# Mutating a minibinder against a DUF2796 domain-containing protein

The target was a DUF2796 domain-containing protein from Betaproteobacteria.

Target sequence: MSEFLSRTSVAPRLRACVALVGASLIFVSAAQAHGSHSHGHGAVRLMMEGAILSATFDVPLESFLGYDYPPQGAAQEEVWRAFTRRLQNPSSWLQPTAEASCQAVRHEVHPDPATLDAKADIPNIVYRAEFRCDRPEALNAVSFTAFFDHPGLKQLRVQLVSPKGRKTVTVRPRFPALTF

Starting binder: QETEDELQERMFEKEFEEFMRERGFDPDFDLSGSAADDPERREYMANIYEAVDQFLKYLAEQNQ

Here is the predicted structure of the unmutated complex.
Amino acid sequence: MSEFLSRTSVAPRLRACVALVGASLIFVSAAQAHGSHSHGHGAVRLMMEGAILSATFDVPLESFLGYDYPPQGAAQEEVWRAFTRRLQNPSSWLQPTAEASCQAVRHEVHPDPATLDAKADIPNIVYRAEFRCDRPEALNAVSFTAFFDHPGLKQLRVQLVSPKGRKTVTVRPRFPALTF
Amino acid sequence: QETEDELQERMFEKEFEEFMRERGFDPDFDLSGSAADDPERREYMANIYEAVDQFLKYLAEQNQ
């Protein structure tokens, strides 16, 4: 499939190599036929027990990358590397309010990102992060920083379990926070 | 059928919308077509998280 968005392919109005390519419009749509209707919808289970806040994100991989296949070319390889660096930092995903004085103490991801290089695609990735809070009684909200670098992530359905009970809400980039 | 907590969260969402509007941001900015590296989107999101931080601090202070 070529770039016959040839209108405006300003690229130098160089040459009219091929004059007669009929009906090339049609097959463009077939090349992008991924069932993407569920794109950008993830889930989070958020739990507060004692001084530990834990979060488990379950999100389609394409919501994080913008593609669901092994990276092709230098640009996608850099997107991939940036994503894997963010997996090392729980604060790239969730930020408890500062008053609770929480620090990330562990994280894990499944499947292991290293194995993704060898496979065609993975439908979902599961990321778990834990924070220890010095003032758990002051933890009254969190923000979901995951939306910042992941425009393909459109919403998170969050299930919160805390001493105050259970809450289920949908969080979106326009107000990327949840109160306890 | 909506719980009291779900109602409160929607009230905070509406209150945050006004908080954003008071800061001069369009709470209806269209995020649906933005690319990952769109500088306008990145600036808007940075402003959202700054405003969220201020809003959550405001809420915490109300519970002093």
């Amino acid at each position: 499939m070529s770039e016959f968005l040839s209108r405006t392919s300003v690229a130098p109005r160089l040459r009219a190599c091929v004059a007669l390519v009929g009906a090339s419009l049609i097959f463009v749509s077939a090349a992008q036929a991924h069932g993407s209707h569920s794109h950008g919808h993830g889930a989070v289970r958020l739990m507060m027990e004692g001084a530990i806040l834990s979060a488990t994100f379950d999100v389609p991989l394409e919501s994080f990358l913008g593609y669901d296949y092994p990276p092709q070319g230098a640009a996608q390889e850099e997107v991939w590397r940036a994503f894997t660096r963010r997996l090392q930092n729980p604060s790239s995903w969730l930020q408890p309010t500062a008053e609770a004085s929480c620090q990330a103490v562990r994280h894990e991801v499944h499947p292991d990102p290293a194995t993704l290089d060898a496979k065609a695609d993975i439908p979902n990735i599961v990321y778990r992060a834990e924070f220890r809070c010095d003032r758990p009684e002051a933890l009254n909200a969190v923000s979901f920083t995951a939306f910042f670098d992941h425009p393909g992530l459109k919403q998170l359905r969050v299930q919160l379990v805390s001493p105050k009970g259970r809450k289920t809400v949908t969080v979106r980039p326009r107000f990327p926070a949840l109160t306890f | 059928q909506e719980t009291e907590d779900e109602l409160q969260e929607r009230m905070f969402e509406k209150e945050f919308e006004e908080f954003m509007r008071e800061r001069g941001f369009d709470p209806d900015f269209d995020l649906s077509g933005s690319a990952a590296d769109d500088p306008e989107r990145r600036e808007y999101m940075a402003n959202i998280y700054e405003a969220v931080d201020q809003f959550l601090k405001y809420l915490a202070e109300q519970n002093q």

All structures and outcomes here came from computer predictions, and real binding may differ.

1. We began with Asp5Glu and Lys57Glu. Asp5, in the binder's first helix, rested against target Lys167; Lys57, in the second, grazed target Glu99. Predicted binding was looser than for the starting design, which remained the current lead. Glu5 hydrogen-bonded to the backbone of target Thr168, but binder Glu9 lost its bond to target Thr179. Glu57 made no lasting contact, perhaps repelled by Glu99.

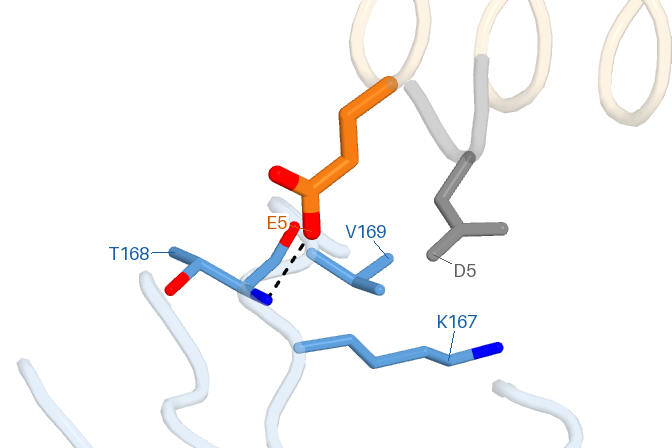
Asp5Glu beside target Lys167, Thr168 and Val169, with the old side chain gray, the new one orange and target residues blue. Dashes in these pictures mark polar contacts in a single prediction; the text follows the consensus of the predictions, so the two can differ.

2. Next came Ala46Ser and Tyr49His, in the second helix. Ala46 brushed target Phe148, while Tyr49 lay against target Phe144, Thr145, Phe148 and Pro176 and hydrogen-bonded to the Phe144 backbone. Affinity was expected to hold steady, so the lead stayed. His49 lost Phe144 but kept the rest, and Ser46 settled against Phe148. A smaller ring apparently covered enough of this patch.

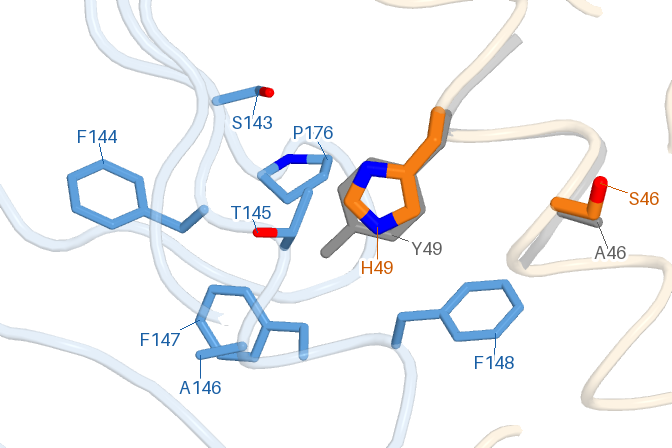
Tyr49His and Ala46Ser near target Phe144, Thr145, Phe148 and Pro176.

3. Arg41Met and Arg42Glu changed the same helix. Arg41 hydrogen-bonded to the backbone of target Phe147 and Phe148 and touched Pro151; Arg42 touched target Phe148 and formed a salt bridge with Asp149. This design was predicted to stick about as well as the lead and was not kept. Both positions largely let go. New links, from binder Glu13 to target Arg172 and from the binder's Gly33 backbone to target Lys154, may have compensated.

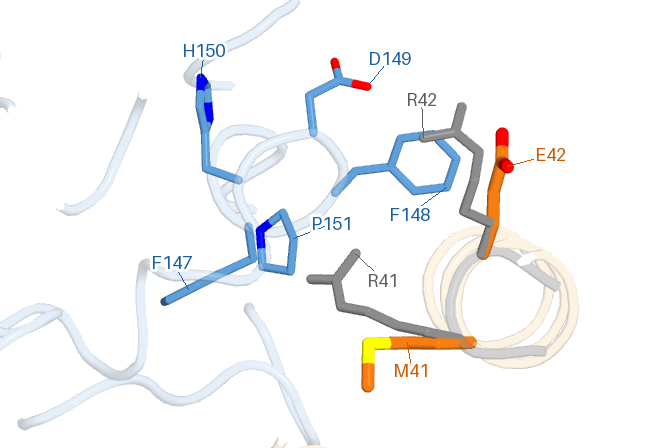
Arg41Met and Arg42Glu beside target Phe147, Phe148, Asp149 and Pro151.

4. Phe29Val altered a residue in the binder's connecting loop that had no stable target contact. In a word, the prediction was better, and this became the current lead. Val29 did not engage the target either, but binder Glu17 gained a salt bridge to target Arg174, while binder Asp30 and Ser32 settled on target Arg174 and Pro173, respectively. Some helix contacts lapsed. Removing the bulky ring may have let the loop sit differently.

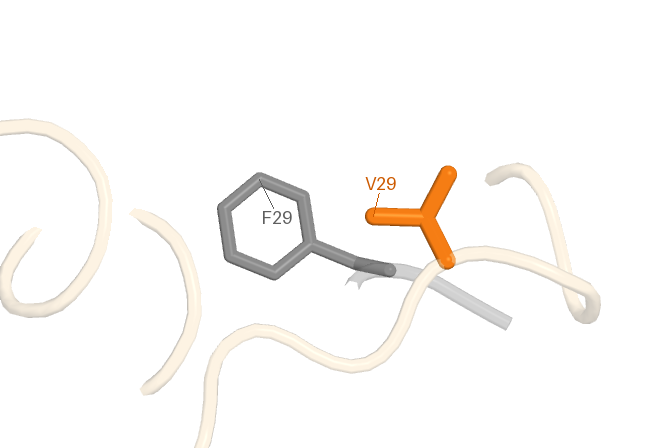
Phe29Val, with no target residue near enough to draw.

5. We then assessed Glu22Leu, at a first-helix position with no persistent target contact. In the model it performed like the lead, which we retained. Leu22 also stayed clear, so its hydrophobic side chain probably had nothing to bury itself against.

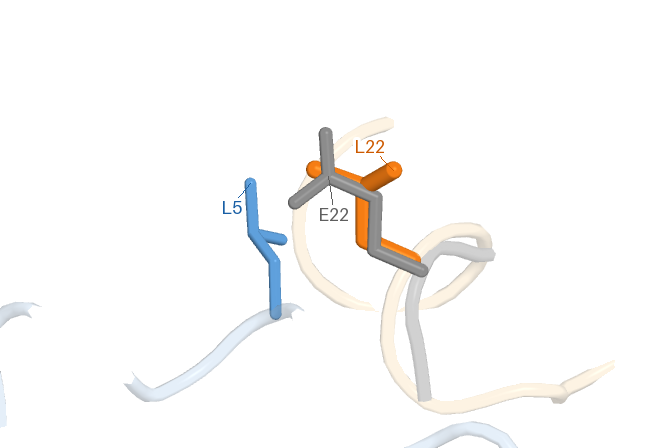
Glu22Leu with target Leu5.

6. Two loop mutations followed, Asp30Glu and Ala36Leu. Asp30 had leaned on target Arg174, and Ala36 on target Pro151. The predicted result was a decline in binding, and both were dropped. Leu36 kept Pro151 and reached target Val79, but the binder shifted, Glu30 lost Arg174, and binder Ser32 left target Pro173. Either longer side chain could have unsettled the loop.

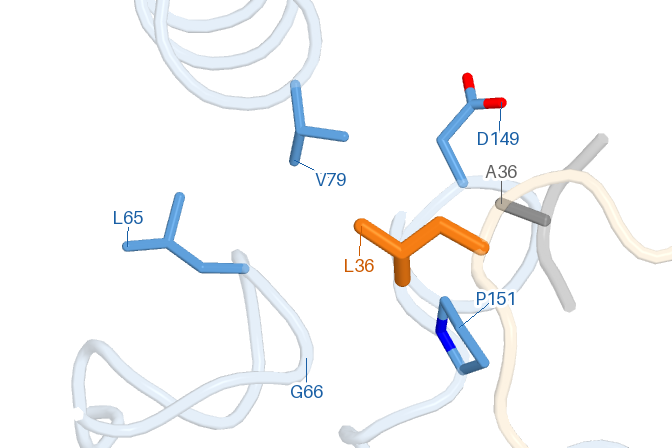
Ala36Leu near target Val79, Asp149 and Pro151.

7. Asp30Ile and Arg41Gln replaced the residue touching target Arg174 and the one bonded to the backbone of target Phe147 and Phe148. Modelled binding was far looser, and the lead stood. Neither replacement held the target, and the binder moved, losing contacts with target Pro173 and Pro176. Disturbing two separate footholds together may explain the size of the loss.

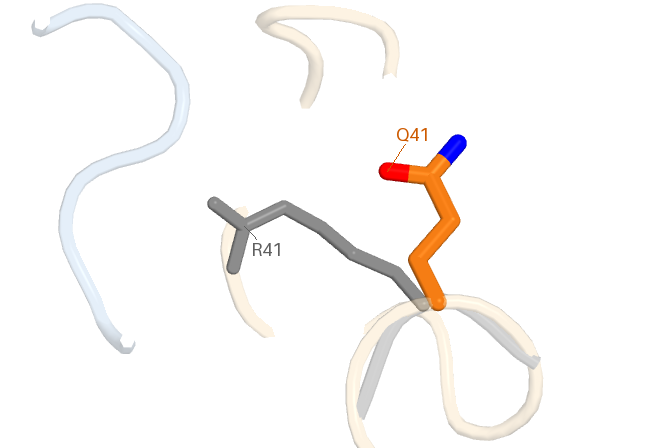
Arg41Gln, with no target residue near enough to draw.

8. Gly33Ala changed a loop residue that skimmed target Pro151 and Lys154, and Glu43Tyr a second-helix residue without a regular partner. Affinity was predicted to stay about level, so neither was adopted. Neither new side chain engaged the target. The binder shifted and its Asp30 and Ser32 contacts lapsed, perhaps offset by others, such as binder Phe16 against target Arg174.

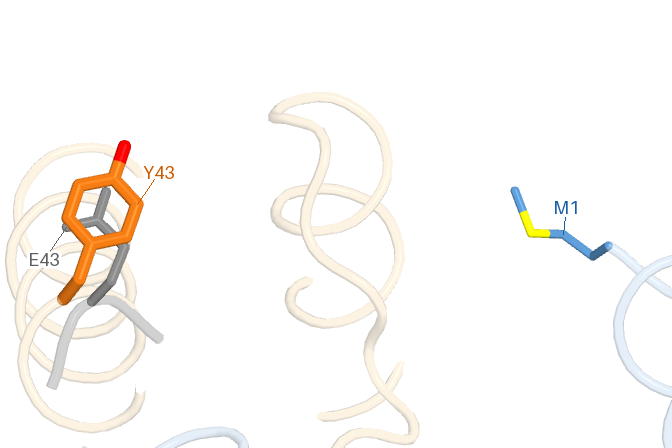
Glu43Tyr with target Met1.

9. Then came Glu13Asp and Glu50Ala. Glu13, in the first helix, lay against target Phe175; Glu50, in the second, had no steady contact. This design was expected to stick less well than the lead and was set aside. Asp13 only grazed Phe175, Ala50 stayed clear, and the binder moved. Aspartate's shorter reach was a plausible cause, though both mutations also tend to alter helix stability.

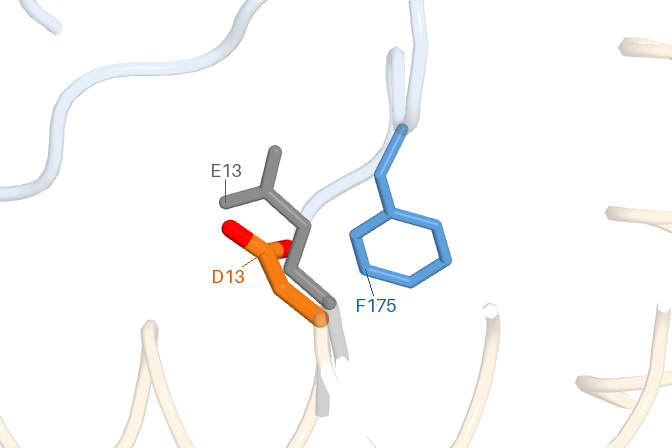
Glu13Asp beside target Phe175.

10. Leu59Met changed a second-helix residue that just brushed target Thr179. The prediction, in a word, was neutral, and Leu59 stayed. Met59 found no lasting partner, suggesting that this position contributed little.

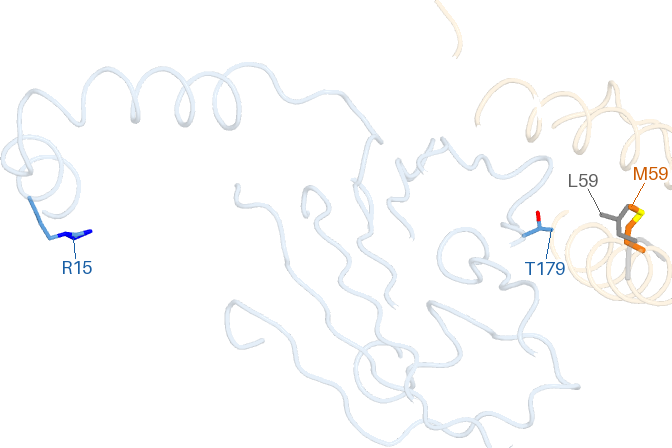
Leu59Met near target Arg15 and Thr179.

11. We assessed Lys14Phe together with Met45Ile. Lys14, in the first helix, had no stable contact; Met45, in the second, nestled against target Phe147 and Phe148. The design underperformed the lead in predicted binding and was discarded. Phe14 found no partner, Ile45 kept only Phe148, and the binder shifted, losing its Asp30 and Ser32 contacts. Flexible methionine may have fitted this aromatic patch better than shorter, branched isoleucine, although that mutation was never tested alone.

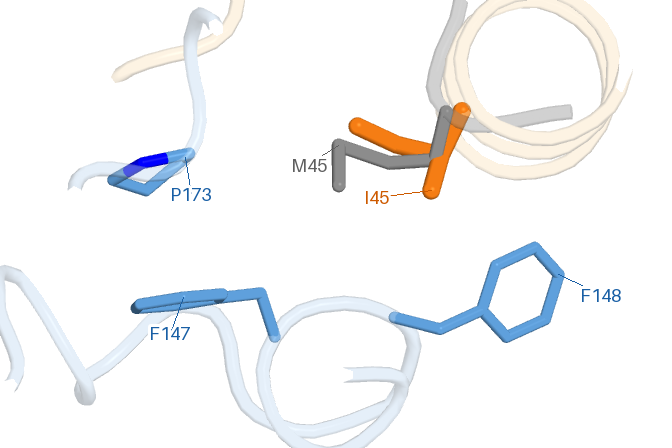
Met45Ile beside target Phe147, Phe148 and Pro173.

12. The second helix received Ala46Met and Glu50Asp. Ala46 lightly touched target Phe148, and Glu50 had no regular partner. The computed outcome was essentially no change in binding, and the lead remained. Met46 packed against Phe148, while Asp50 stayed free. As with serine earlier, closer contact here brought no evident gain, suggesting a tolerant edge of the interface.

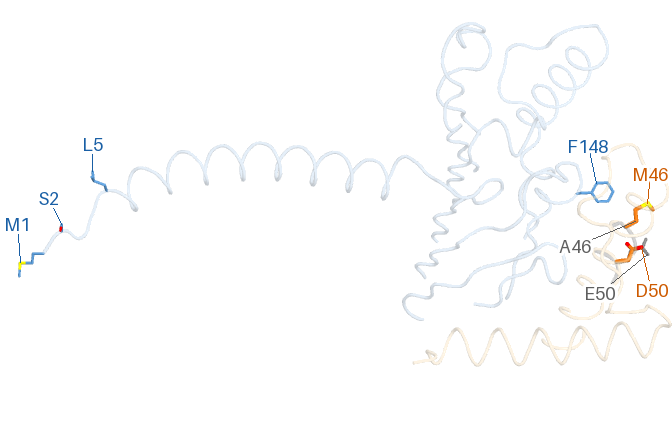
Ala46Met and Glu50Asp near target Met1, Ser2, Leu5 and Phe148.

13. Glu22Asn revisited the unengaged position in the first helix. Predicted binding was on par with the lead, so Glu22 stayed. Asparagine, like leucine, made no stable contact, which probably explained the indifference.

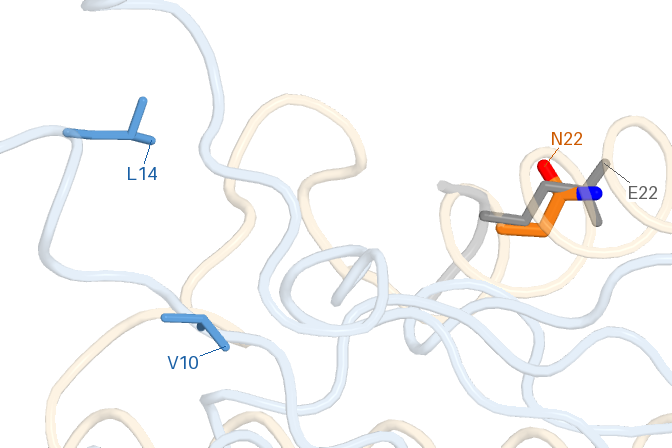
Glu22Asn with target Val10 and Leu14.

14. Glu9Gln and Phe12Gln changed the first helix, where Glu9 rested on target Val169 and Phe12 on target Phe175. With both, affinity was expected to rise, and this became the current lead. The glutamines kept those contacts. Gln9 added a hydrogen bond to the backbone of target Ala177, and Gln12 both touched and hydrogen-bonded to target Thr179. Amides, able to donate and accept hydrogen bonds, seemed to suit this strand, though the credit belonged to the pair.

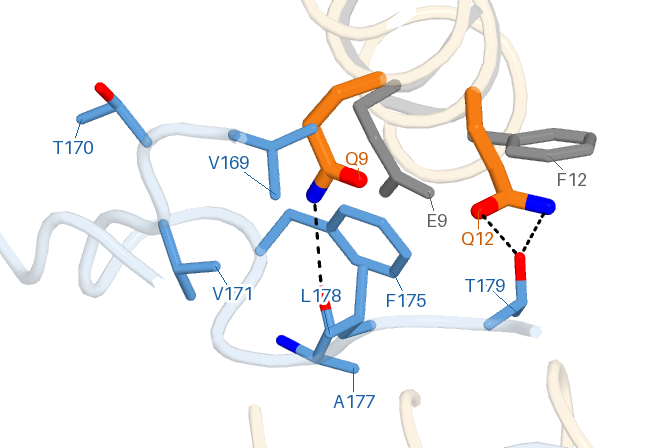
Glu9Gln and Phe12Gln near target Val169, Phe175, Ala177 and Thr179.

15. Arg41Met was tried alone, replacing the arginine that touched target Pro151 and bonded to the backbone of target Phe147 and Phe148. The binder was predicted to stick less well, so Arg41 stayed. Met41 kept Pro151 but could not donate those hydrogen bonds, and the binder's Asp30 and Ser32 contacts lapsed. Its earlier neutral showing alongside Arg42Glu, in a different lead, suggested that the cost depended on the surrounding sequence.

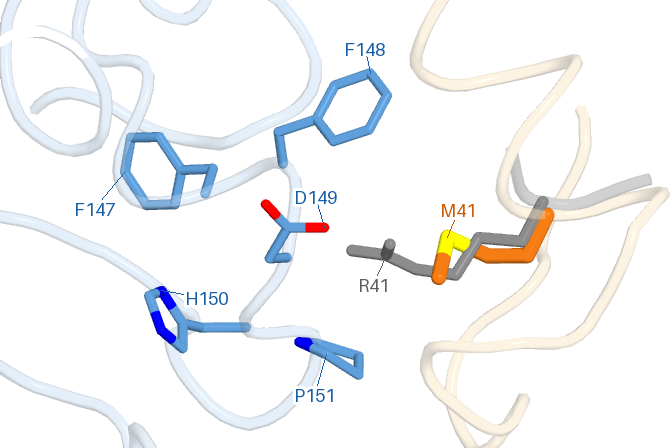
Arg41Met beside target Phe147, Phe148 and Pro151.

The best design was therefore the fourteenth, carrying Phe29Val, Glu9Gln and Phe12Gln. Its predicted binding was far better than the starting design's, and its interface was modelled with confidence.

Final binder: QETEDELQQRMQEKEFEEFMRERGFDPDVDLSGSAADDPERREYMANIYEAVDQFLKYLAEQNQ

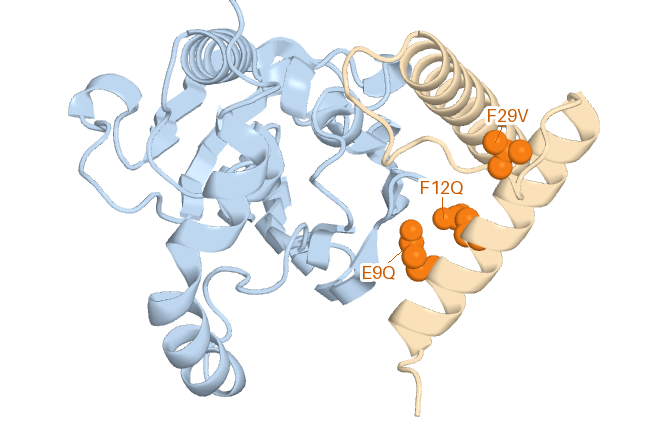
The whole final complex, with the target pale blue, the binder pale orange and the mutated side chains as orange spheres.

Overall, the predictions favored a hydrophobic center with polar attachments around it. On the binder's second helix, Met45 and Tyr49 covered the target's Phe144, Phe147 and Phe148, while Ile48 and Val52 met target Pro176. Target Phe175 was surrounded by binder Gln12, Glu13, Phe16 and Phe55. Around this center, the models preferred glutamines at binder positions 9 and 12 for the target's Ala177–Thr179 strand, and arginine at 41 for the backbone of target Phe147 and Phe148. They also preferred valine to phenylalanine at binder position 29, with Glu17 and Asp30 facing target Arg174.

The predictions argued against replacing binder Arg41 alone with methionine and, less certainly because those mutations came in pairs, against shortening Glu13, branching at 45 or replacing Asp30. Mutations at binder positions 22, 46 and 59 offered no predicted gain.